The target is a cyclophilin-like domain-containing protein from Deinococcus.

Target sequence: MRRAPYALAALLLGSVSATTAPTLTLAQQAQRAQVIVRATLGTPLQVTEEGVGYTVVPLKVTETLAGDAAQLPQNQGGPALYFLSGAEGLPTFQAGQDAMLLLYTGRLDSPLVGYNQGVYVQVNGQLTSGTLKTMDALRSAIVAARGQR

Starting antibody Fv, with heavy (HC) and light (LC) chains each numbered sequentially: VH: DVQLQESGPSLVKPSQTLSLTCSVTGDSIKFQAWSWIRKFPGNRLEYMGYVFYTGEAYYNPSLKSRISITRDTSKNQYYLDLNSVTTEDTATYYCANATGDYWGQGTLVTVSA VL: DIVLTQSPATLSVTPGNSVSLSCRASQSVGSSLHWYQQKSHESPRLLIKFASTLESGIPSRFSGSGSGTDFTLSINSVETEDFGMYFCQQDKRLLATFGGGTKLEIK

Co-folded model of the target and the binder:
């Protein structure tokens, strides 16, 4: 039996990559997404709107590959991810993470395409999920998939 | 191509439960959120609720005591149950994905004694 | 609830002329305002998303503008297939709502 190693980075990897088998390819995620951005994640916070609770992750967008970040939900004047409070199997995010995000813009239980799949975190220059190793390879695959749209 | 088809009764008596099925082809329902919308006589549209990725639902507060939206991913179908109907529930009922890109054709349901 | 008020309720136009349809929100929806067309005996069809983004396959004579509370759908040189109902819809909040609609009819 393997002991689950714990470190801040290991927790992030486990949360993002969850035990759910992939059900959408990267190309399918890219083709479905309404907005595709690279961002530095802010500190998650709890928000209640008309009795509906959300976990909100502010975004500092560093790159836009598709759509317009202004179409995402906004919190304190900037784009943010809104996850319905109590939804299970969602990634746990931490401030400072650098991620490519493939998103829907509407208010759903998760804005990530594929629920928990449309997020690719880079740690020490390497992607922590999927089969591609670098952000540059990921960007190229996303652009190629959207050109086929 | 994603296609949605509503099915169910066209006539329901007052106080009964209205039950509709949305059959989806061309995509798996577990990869999106899905909605039920109705259009009343006089062209007013109303979102009734959603079923989300996890199978959990969110309901219009005006309906939440009477409504249930569920799904069966093995059949690629999702469902509307509206209890205790009155003549004011007479409407055309649509299924649609949550982003509004795909709609069913709609089914007219008349509530009458 | 966010109430969307569309005006006018009915708009009569001769084909070839241009029209503008108004949608006003009771509170700001930012750019989370979308436009649908519904012809007789058809399902609603998404035309414009996020106030101004034309949906794929929609003719360029359709355009949208606005943000916050005041939004406009414009049809440049109306064609006979354009007659029908037009609805604005917001999804800023979890429960989406529609406006009351504008009927576009031949003059």
């Amino acid at each position: 039996m393997r002991r689950a190693p714990y470190a801040l980075a290991a927790l992030l990897l486990g949360s993002v990559s969850a035990t759910t088998a992939p059900t959408l390819t990267l190309a399918q995620q890219a083709q479905r997404a309404q907005v595709i951005v690279r961002a530095t994640l802010g500190t998650p916070l709890q928000v209640t709107e008309e009795g509906v609770g959300y976990t909100v992750v502010p975004l500092k967008v560093t790159e836009t590959l598709a759509g317009d970040a202004a179409q995402l939900p906004q919190n304190q004047g900037g784009p943010a991810l809104y996850f319905l409070s109590g939804a299970e199997g969602l990634p746990t995010f931490q401030a400072g993470q650098d991620a490519m995000l493939l998103l829907y813009t509407g208010r759903l239980d998760s804005p990530l395409v594929g629920y928990n799949q449309g997020v690719y975190v880079q740690v020490n220059g390497q992607l922590t999920s999927g089969t591609l190793k670098t952000m540059d390879a990921l960007r190229s695959a996303i652009v190629a998939a959207r050109g086929q749209r | 191509d994603v296609q949605l088809q509503e099915s169910g009764p066209s006539l329901v008596k007052p106080s009964q439960t209205l039950s509709l099925t949305c059959s989806v082809t061309g995509d798996s329902i577990k990869f999106q959120a899905w909605s039920w919308i109705r259009k009343f006589p006089g062209n007013r549209l109303e979102y009734m609720g959603y079923v989300f990725y996890t199978g959990e639902a969110y309901y219009n507060p005006s309906l939440k005591s009477r409504i249930s939206i569920t799904r069966d991913t093995s059949k690629n179908q999702y469902y509307l149950d509206l209890n205790s109907v009155t003549t004011e529930d007479t409407a055309t009922y649509y299924c649609a994905n949550a982003t509004g890109d795909y709609w069913g054709q709609g089914t007219l349901v008349t509530v009458s004694a | 609830d966010i109430v969307l008020t569309q005006s006018p309720a009915t708009l009569s136009v001769t084909p070839g002329n241009s029209v503008s349809l108004s949608c006003r929100a009771s509170q700001s929806v930012g750019s989370s305002l979308h436009w649908y067309q519904q012809k007789s005996h058809e399902s609603p069809r998404l035309l414009i998303k996020f106030a101004s983004t034309l949906e794929s396959g929609i003719p360029s004579r359709f355009s949208g503008s606005g943000s916050g509370t005041d939004f406009t759908l414009s049809i440049n040189s109306v064609e006979t297939e354009d007659f029908g109902m037009y609805f604005c819809q917001q999804d800023k909040r979890l429960l989406a709502t529609f406006g009351g609609g504008t009927k576009l009819e031949i003059k």

All structures and outcomes below are computed predictions, and none has been tested experimentally.

## Trial 1: LC p.Leu94Asp

LC Leu94, in CDR-L3, rests against target Val52 and Arg107. Replacing it with aspartate is predicted to be very harmful, and leucine stays. No reliable binding pose emerges, probably because a short, charged side chain cannot replace a nonpolar contact, even beside an arginine.

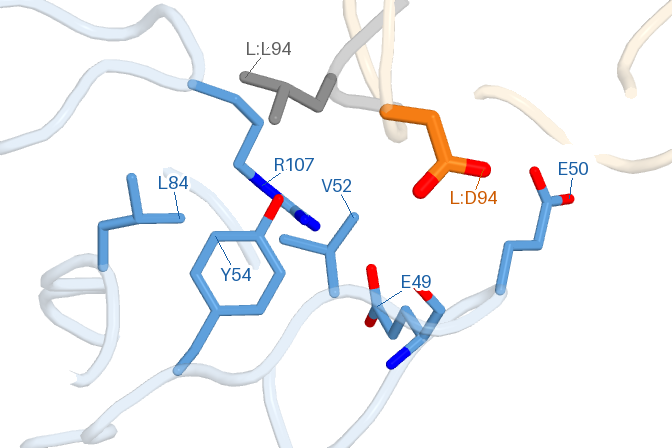
LC p.Leu94Asp overlaid on the earlier pose near target Val52 and Arg107, with the old side chain gray, the new one orange and target residues blue. The close-ups each come from a single predicted structure, whose polar contacts are dashed; the discussion ignores those that don't recur across predictions.

## Trial 2: LC p.Arg93Asn

The neighboring LC Arg93 forms a salt bridge with target Glu50. Asparagine brings a predicted loss and is set aside. The variant cannot be placed with confidence; a shorter, neutral side chain presumably gives up a useful charge pair.

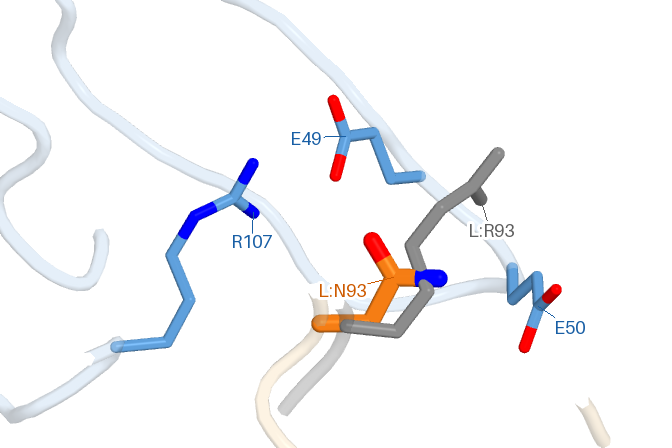
LC p.Arg93Asn overlaid on the earlier pose, with target Glu49, Glu50 and Arg107.

## Trial 3: HC p.Tyr58Leu

HC Tyr58, in CDR-H2, only grazes target Val52. With leucine, the predicted loss is large, so tyrosine is retained. The pose becomes uncertain, which so light a contact does not explain.

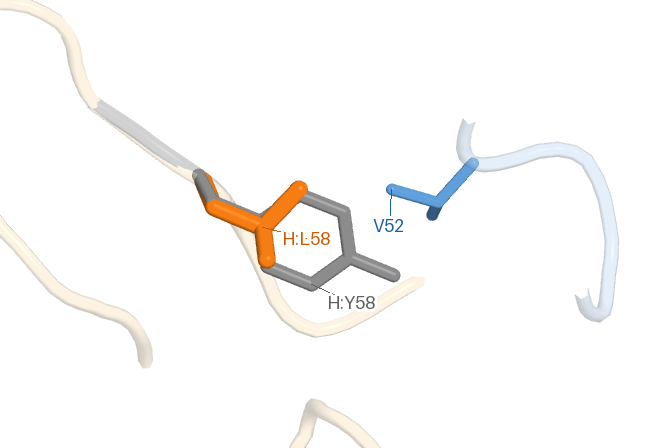
HC p.Tyr58Leu overlaid on the earlier pose, beside target Val52.

## Trial 4: HC p.Phe52Arg

HC Phe52, also in CDR-H2, nestles against target Leu84, Leu108 and Asp109. Arginine is predicted to be very harmful and is rejected. No dependable pose remains. Although arginine could in principle pair with the aspartate, burying its charge against two leucines probably costs more.

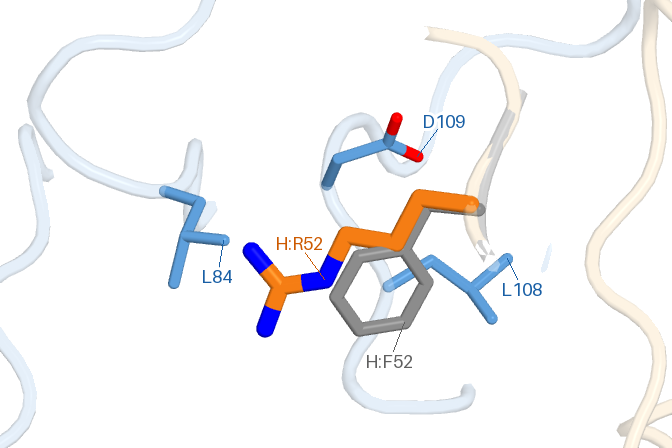
HC p.Phe52Arg overlaid on the earlier pose, with target Leu84, Leu108 and Asp109.

## Trial 5: HC p.Phe31Gln

In CDR-H1, HC Phe31 lies against target Leu24. Glutamine gives a predicted gain, making this the best design so far. It touches target Pro22 and Leu24 and hydrogen-bonds to the Pro22 backbone, which a phenyl ring cannot do. The pose also shifts: HC Tyr53 leaves target Tyr104, and the positive charges of LC Lys92 and target Arg107 separate. Both the bond and the repositioning may contribute.

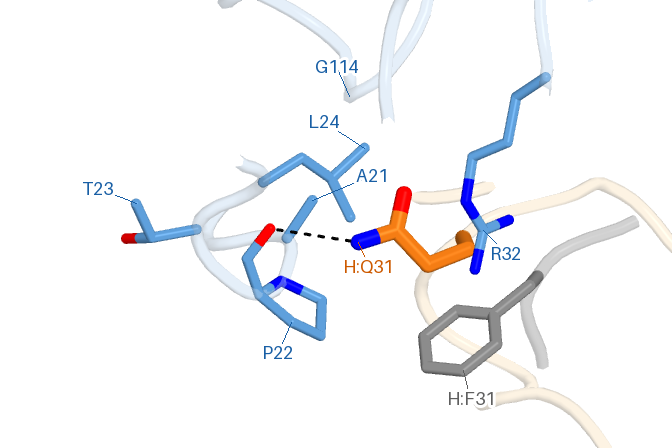
HC p.Phe31Gln, with target Pro22, Leu24 and Arg32.

## Trial 6: HC p.Phe52Tyr

This substitution adds a hydroxyl to the ring that meets target Leu84, Leu108 and Asp109. It is predicted to be harmless but no improvement, and phenylalanine stays. Tyrosine keeps the latter two contacts, while LC Lys92 loses its backbone hydrogen bond to target Arg107. The aromatic ring appears to be what matters.

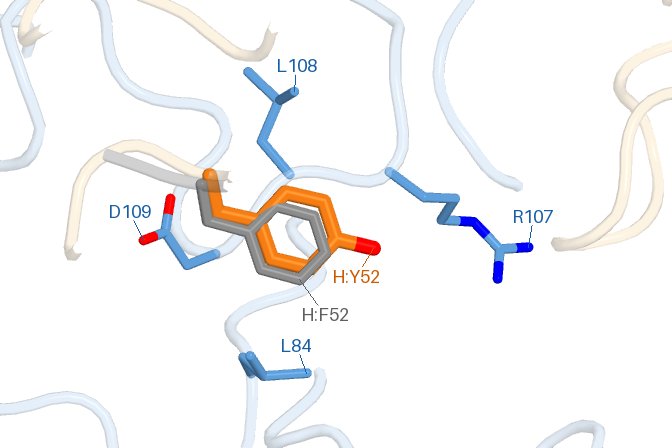
HC p.Phe52Tyr, with target Leu84, Leu108 and Asp109.

## Trial 7: HC p.Tyr53Leu

HC Tyr53 sits among target Ala21, Asp109, Gly114 and Tyr115. Its backbone hydrogen-bonds to Asp109, and its hydroxyl to the backbone of target Leu112. Leucine produces a large predicted loss and is discarded. The complex has no trustworthy pose, plausibly because leucine supplies neither the broad ring nor the hydroxyl.

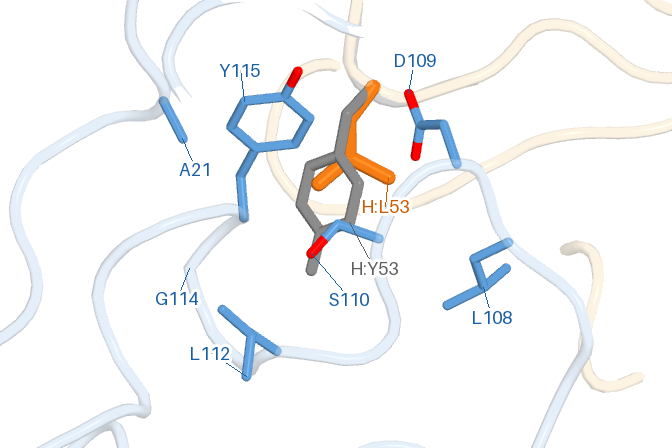
HC p.Tyr53Leu, with target Ala21, Asp109, Leu112, Gly114 and Tyr115.

## Trial 8: HC p.Lys30Glu

HC Lys30 leans on target Pro22, and glutamate reverses its charge. The predicted effect is neutral, so lysine remains. Glutamate makes the same contact, suggesting that the carbon stem of the side chain counts for more than its charged tip.

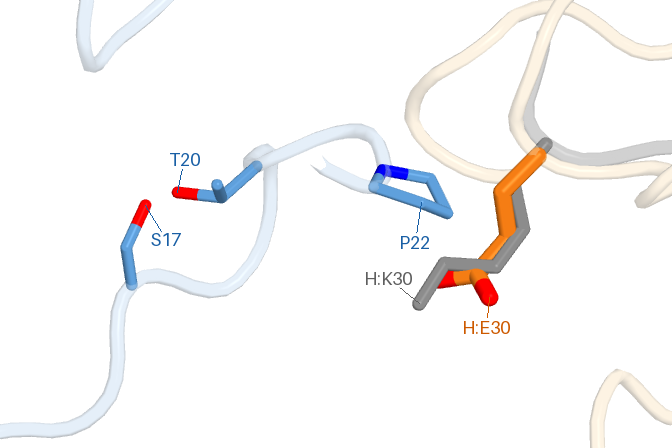
HC p.Lys30Glu, with target Ser17, Thr20 and Pro22.

## Trial 9: HC p.Thr54Ser

HC Thr54 touches target Thr19 and Tyr115 and hydrogen-bonds to target Asp109 through both backbone and side chain. Serine yields neither a predicted gain nor a loss and is not adopted. It keeps the bonds but gives up the packing, while HC Tyr53 regains contact with target Tyr104. Threonine's methyl group thus seems dispensable.

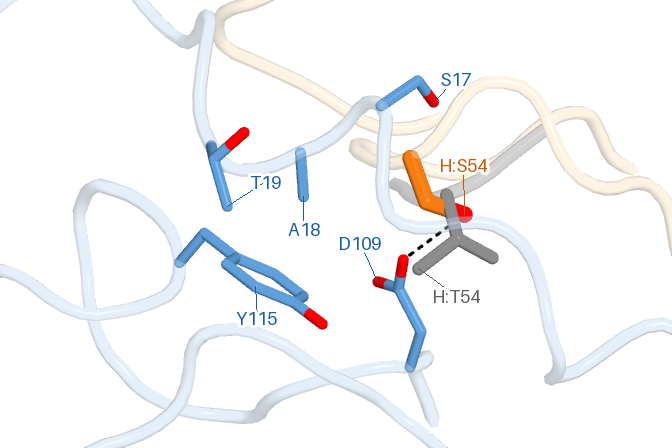
HC p.Thr54Ser, with target Thr19, Asp109 and Tyr115.

## Trial 10: HC p.Thr54Asp

Here an acid replaces the threonine whose hydroxyl bonds to target Asp109. The substitution is predicted to be very harmful and is dropped. The antibody has no convincing placement, probably because a hydrogen bond donor has become a negative charge facing another.

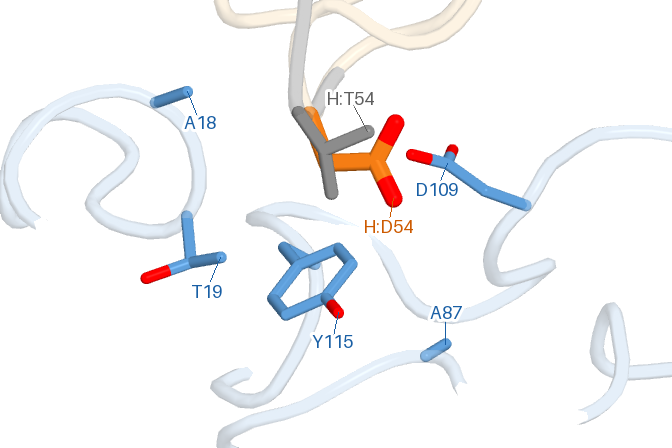
HC p.Thr54Asp overlaid on the earlier pose, with target Thr19, Asp109 and Tyr115.

## Trial 11: HC p.Phe52Lys

Lysine takes the place of the ring lying on target Leu84, Leu108 and Asp109. A large predicted loss follows, and phenylalanine is kept. As with arginine, the pose is unreliable, supporting the inference that this largely nonpolar patch prefers a ring to a flexible cation.

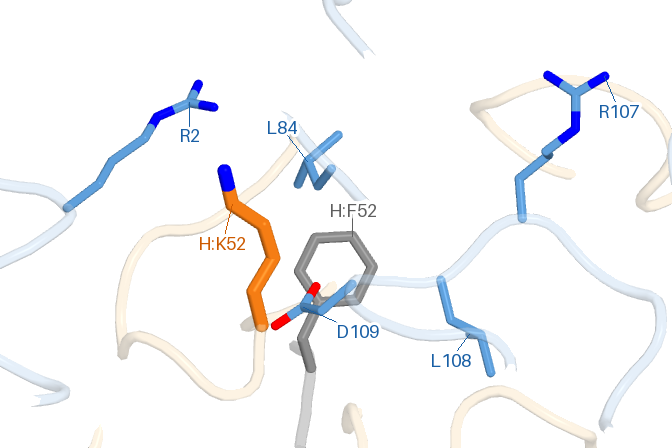
HC p.Phe52Lys, with target Leu84, Leu108 and Asp109.

## Trial 12: LC p.Ser32Arg

LC Ser32, in CDR-L1, has no consistent contact with the target. Arginine is predicted to be helpful and joins HC Gln31 in the best design so far. It lies along target Thr105 and hydrogen-bonds to the backbones of target Gln71 and Thr105. Its length apparently spans a gap that serine cannot.

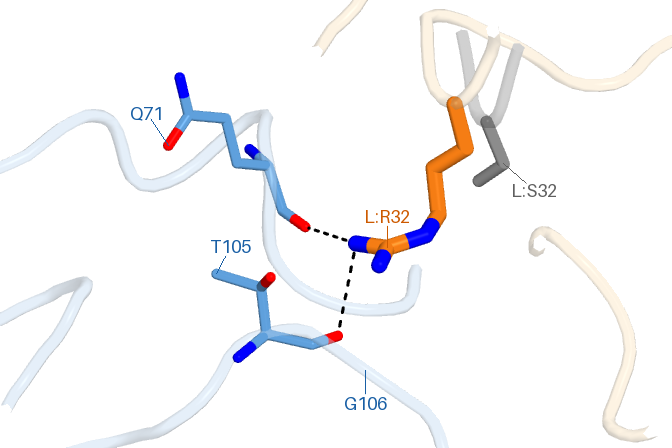
LC p.Ser32Arg, with target Gln71, Thr105 and Gly106.

## Trial 13: HC p.Gln31Phe

HC Gln31 now touches target Pro22, Leu24 and Arg32 and bonds to the Pro22 backbone. Restoring phenylalanine causes a predicted loss, so glutamine stays. The ring meets the same residues without the bond, suggesting that packing alone serves less well. Elsewhere, the HC Thr54 side chain loses its bond to target Asp109, and LC Asp1 approaches the like-charged target Glu50.

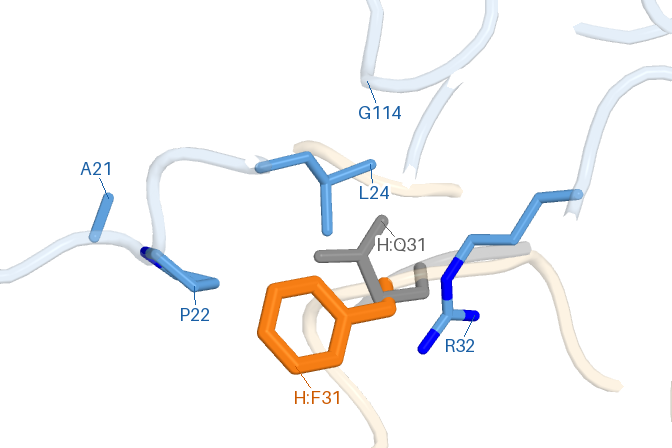
HC p.Gln31Phe, with target Pro22, Leu24 and Arg32.

## Trial 14: HC p.Gln31Asp

The same glutamine, bonded to the backbone of target Pro22, becomes aspartate. This is predicted to be very harmful and is not kept. Aspartate gains a salt bridge with target Arg32 but loses the backbone bond and the contact with target Leu24. HC Tyr53 also loses a bond to the backbone of target Gly114, and LC Asp1 again nears target Glu50. The new charge pair seemingly cannot repay these costs.

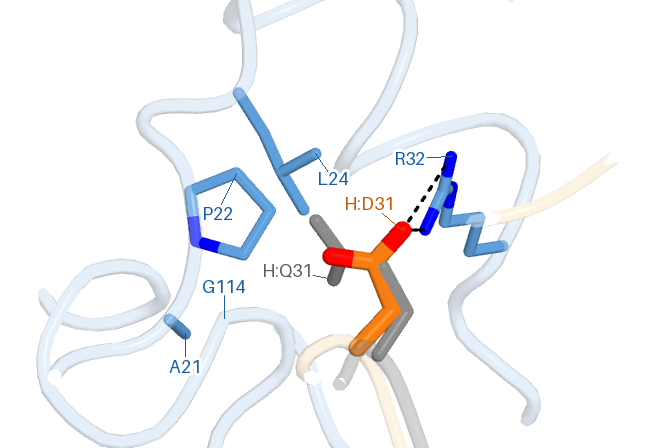
HC p.Gln31Asp, with target Pro22, Leu24, Arg32 and Gly114.

## Trial 15: HC p.Asp27Tyr

HC Asp27, in CDR-H1, forms a salt bridge with target Arg32. Tyrosine incurs a large predicted loss, and aspartate is retained. The ring merely brushes target Arg32 and Tyr104, while HC Tyr53 loses its hold on target Gly114. The missing salt bridge is the likely main cause.

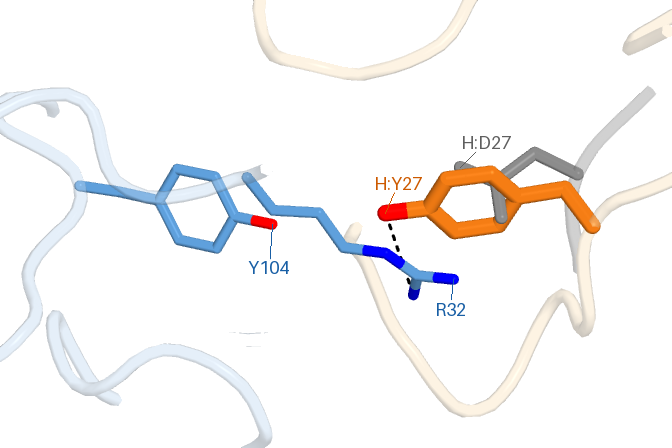
HC p.Asp27Tyr, with target Arg32 and Tyr104.

## Trial 16: HC p.Thr54Tyr

In the best design so far, HC Thr54 bonds to target Asp109 and touches target Tyr115. Tyrosine is predicted to be harmful, so threonine stays. The ring meets target Thr19 and Tyr115, but this position's bonds to Asp109 vanish, as does the bond from HC Tyr53 to target Gly114. Taken with serine and aspartate, this suggests a need for a hydroxyl close to the backbone.

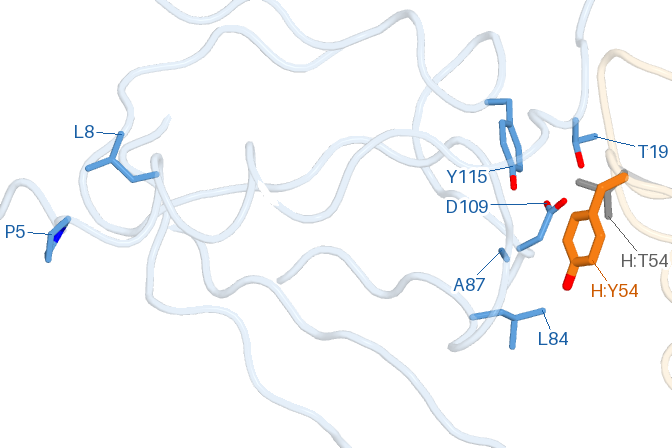
HC p.Thr54Tyr, with target Thr19, Asp109 and Tyr115.

## Trial 17: HC p.Tyr58Arg

HC Tyr58, still in faint contact with target Val52, becomes arginine. The result is a predicted gain, and the substitution is carried forward. Arginine only skims target Leu84, so the contacts leave this gain unexplained.

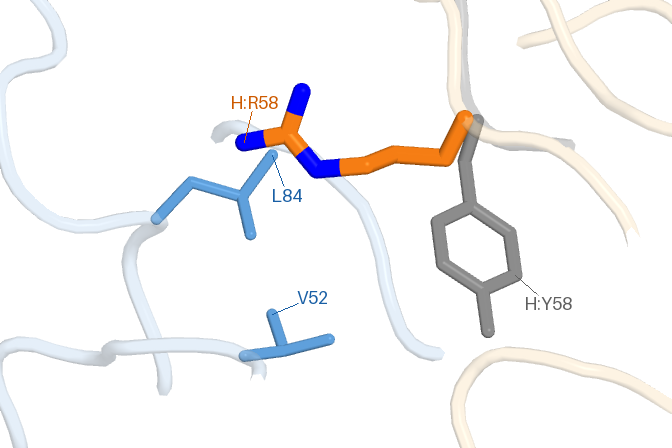
HC p.Tyr58Arg, with target Val52 and Leu84.

## The resulting design

The best design overall combines HC p.Phe31Gln, LC p.Ser32Arg and HC p.Tyr58Arg. It represents a large predicted gain over the start, and its interface is modelled with confidence.

Final sequences: VH: DVQLQESGPSLVKPSQTLSLTCSVTGDSIKQQAWSWIRKFPGNRLEYMGYVFYTGEARYNPSLKSRISITRDTSKNQYYLDLNSVTTEDTATYYCANATGDYWGQGTLVTVSA VL: DIVLTQSPATLSVTPGNSVSLSCRASQSVGSRLHWYQQKSHESPRLLIKFASTLESGIPSRFSGSGSGTDFTLSINSVETEDFGMYFCQQDKRLLATFGGGTKLEIK

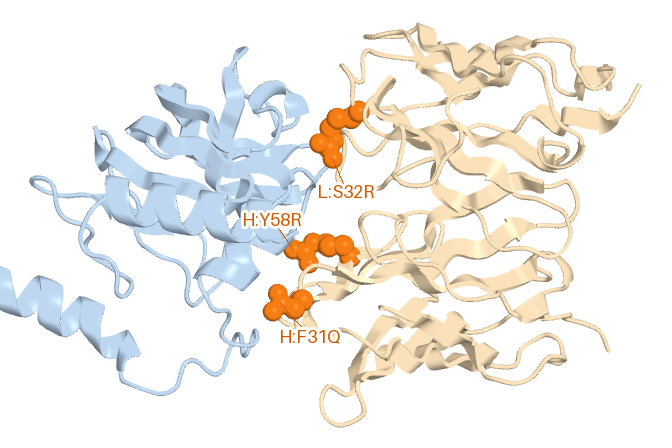
The final complex, with the target pale blue, the binder pale orange and side chains that differ from the start as orange spheres.

## What the target wants

The predictions favor a CDR-H2 fitted around target Asp109: an aromatic ring at HC 52 for the adjoining leucines, tyrosine at HC 53 to pack and to bond with the backbone of target Leu112, Gly114 and Tyr115, and threonine or serine at HC 54 to bond with Asp109 itself. Support comes from salt bridges joining HC Asp27 to target Arg32 and LC Arg93 to target Glu50, and from nonpolar LC Leu94 against target Val52 and Arg107.

They also favor arginine at LC 32, which reaches the target backbone, and glutamine at HC 31. That glutamine still touches target Pro22 and Arg32 in the final model but lacks its earlier hydrogen bond, so the bond may not be its whole advantage. Arginine is preferred at HC 58 for unclear reasons, and HC 30 tolerates either charge.

The choices to avoid, by these predictions, are a positive charge at HC 52, aspartate at HC 31, HC 54 or LC 94, bulky rings at HC 31 or HC 54, leucine at HC 53 or HC 58, and removal of either salt bridge.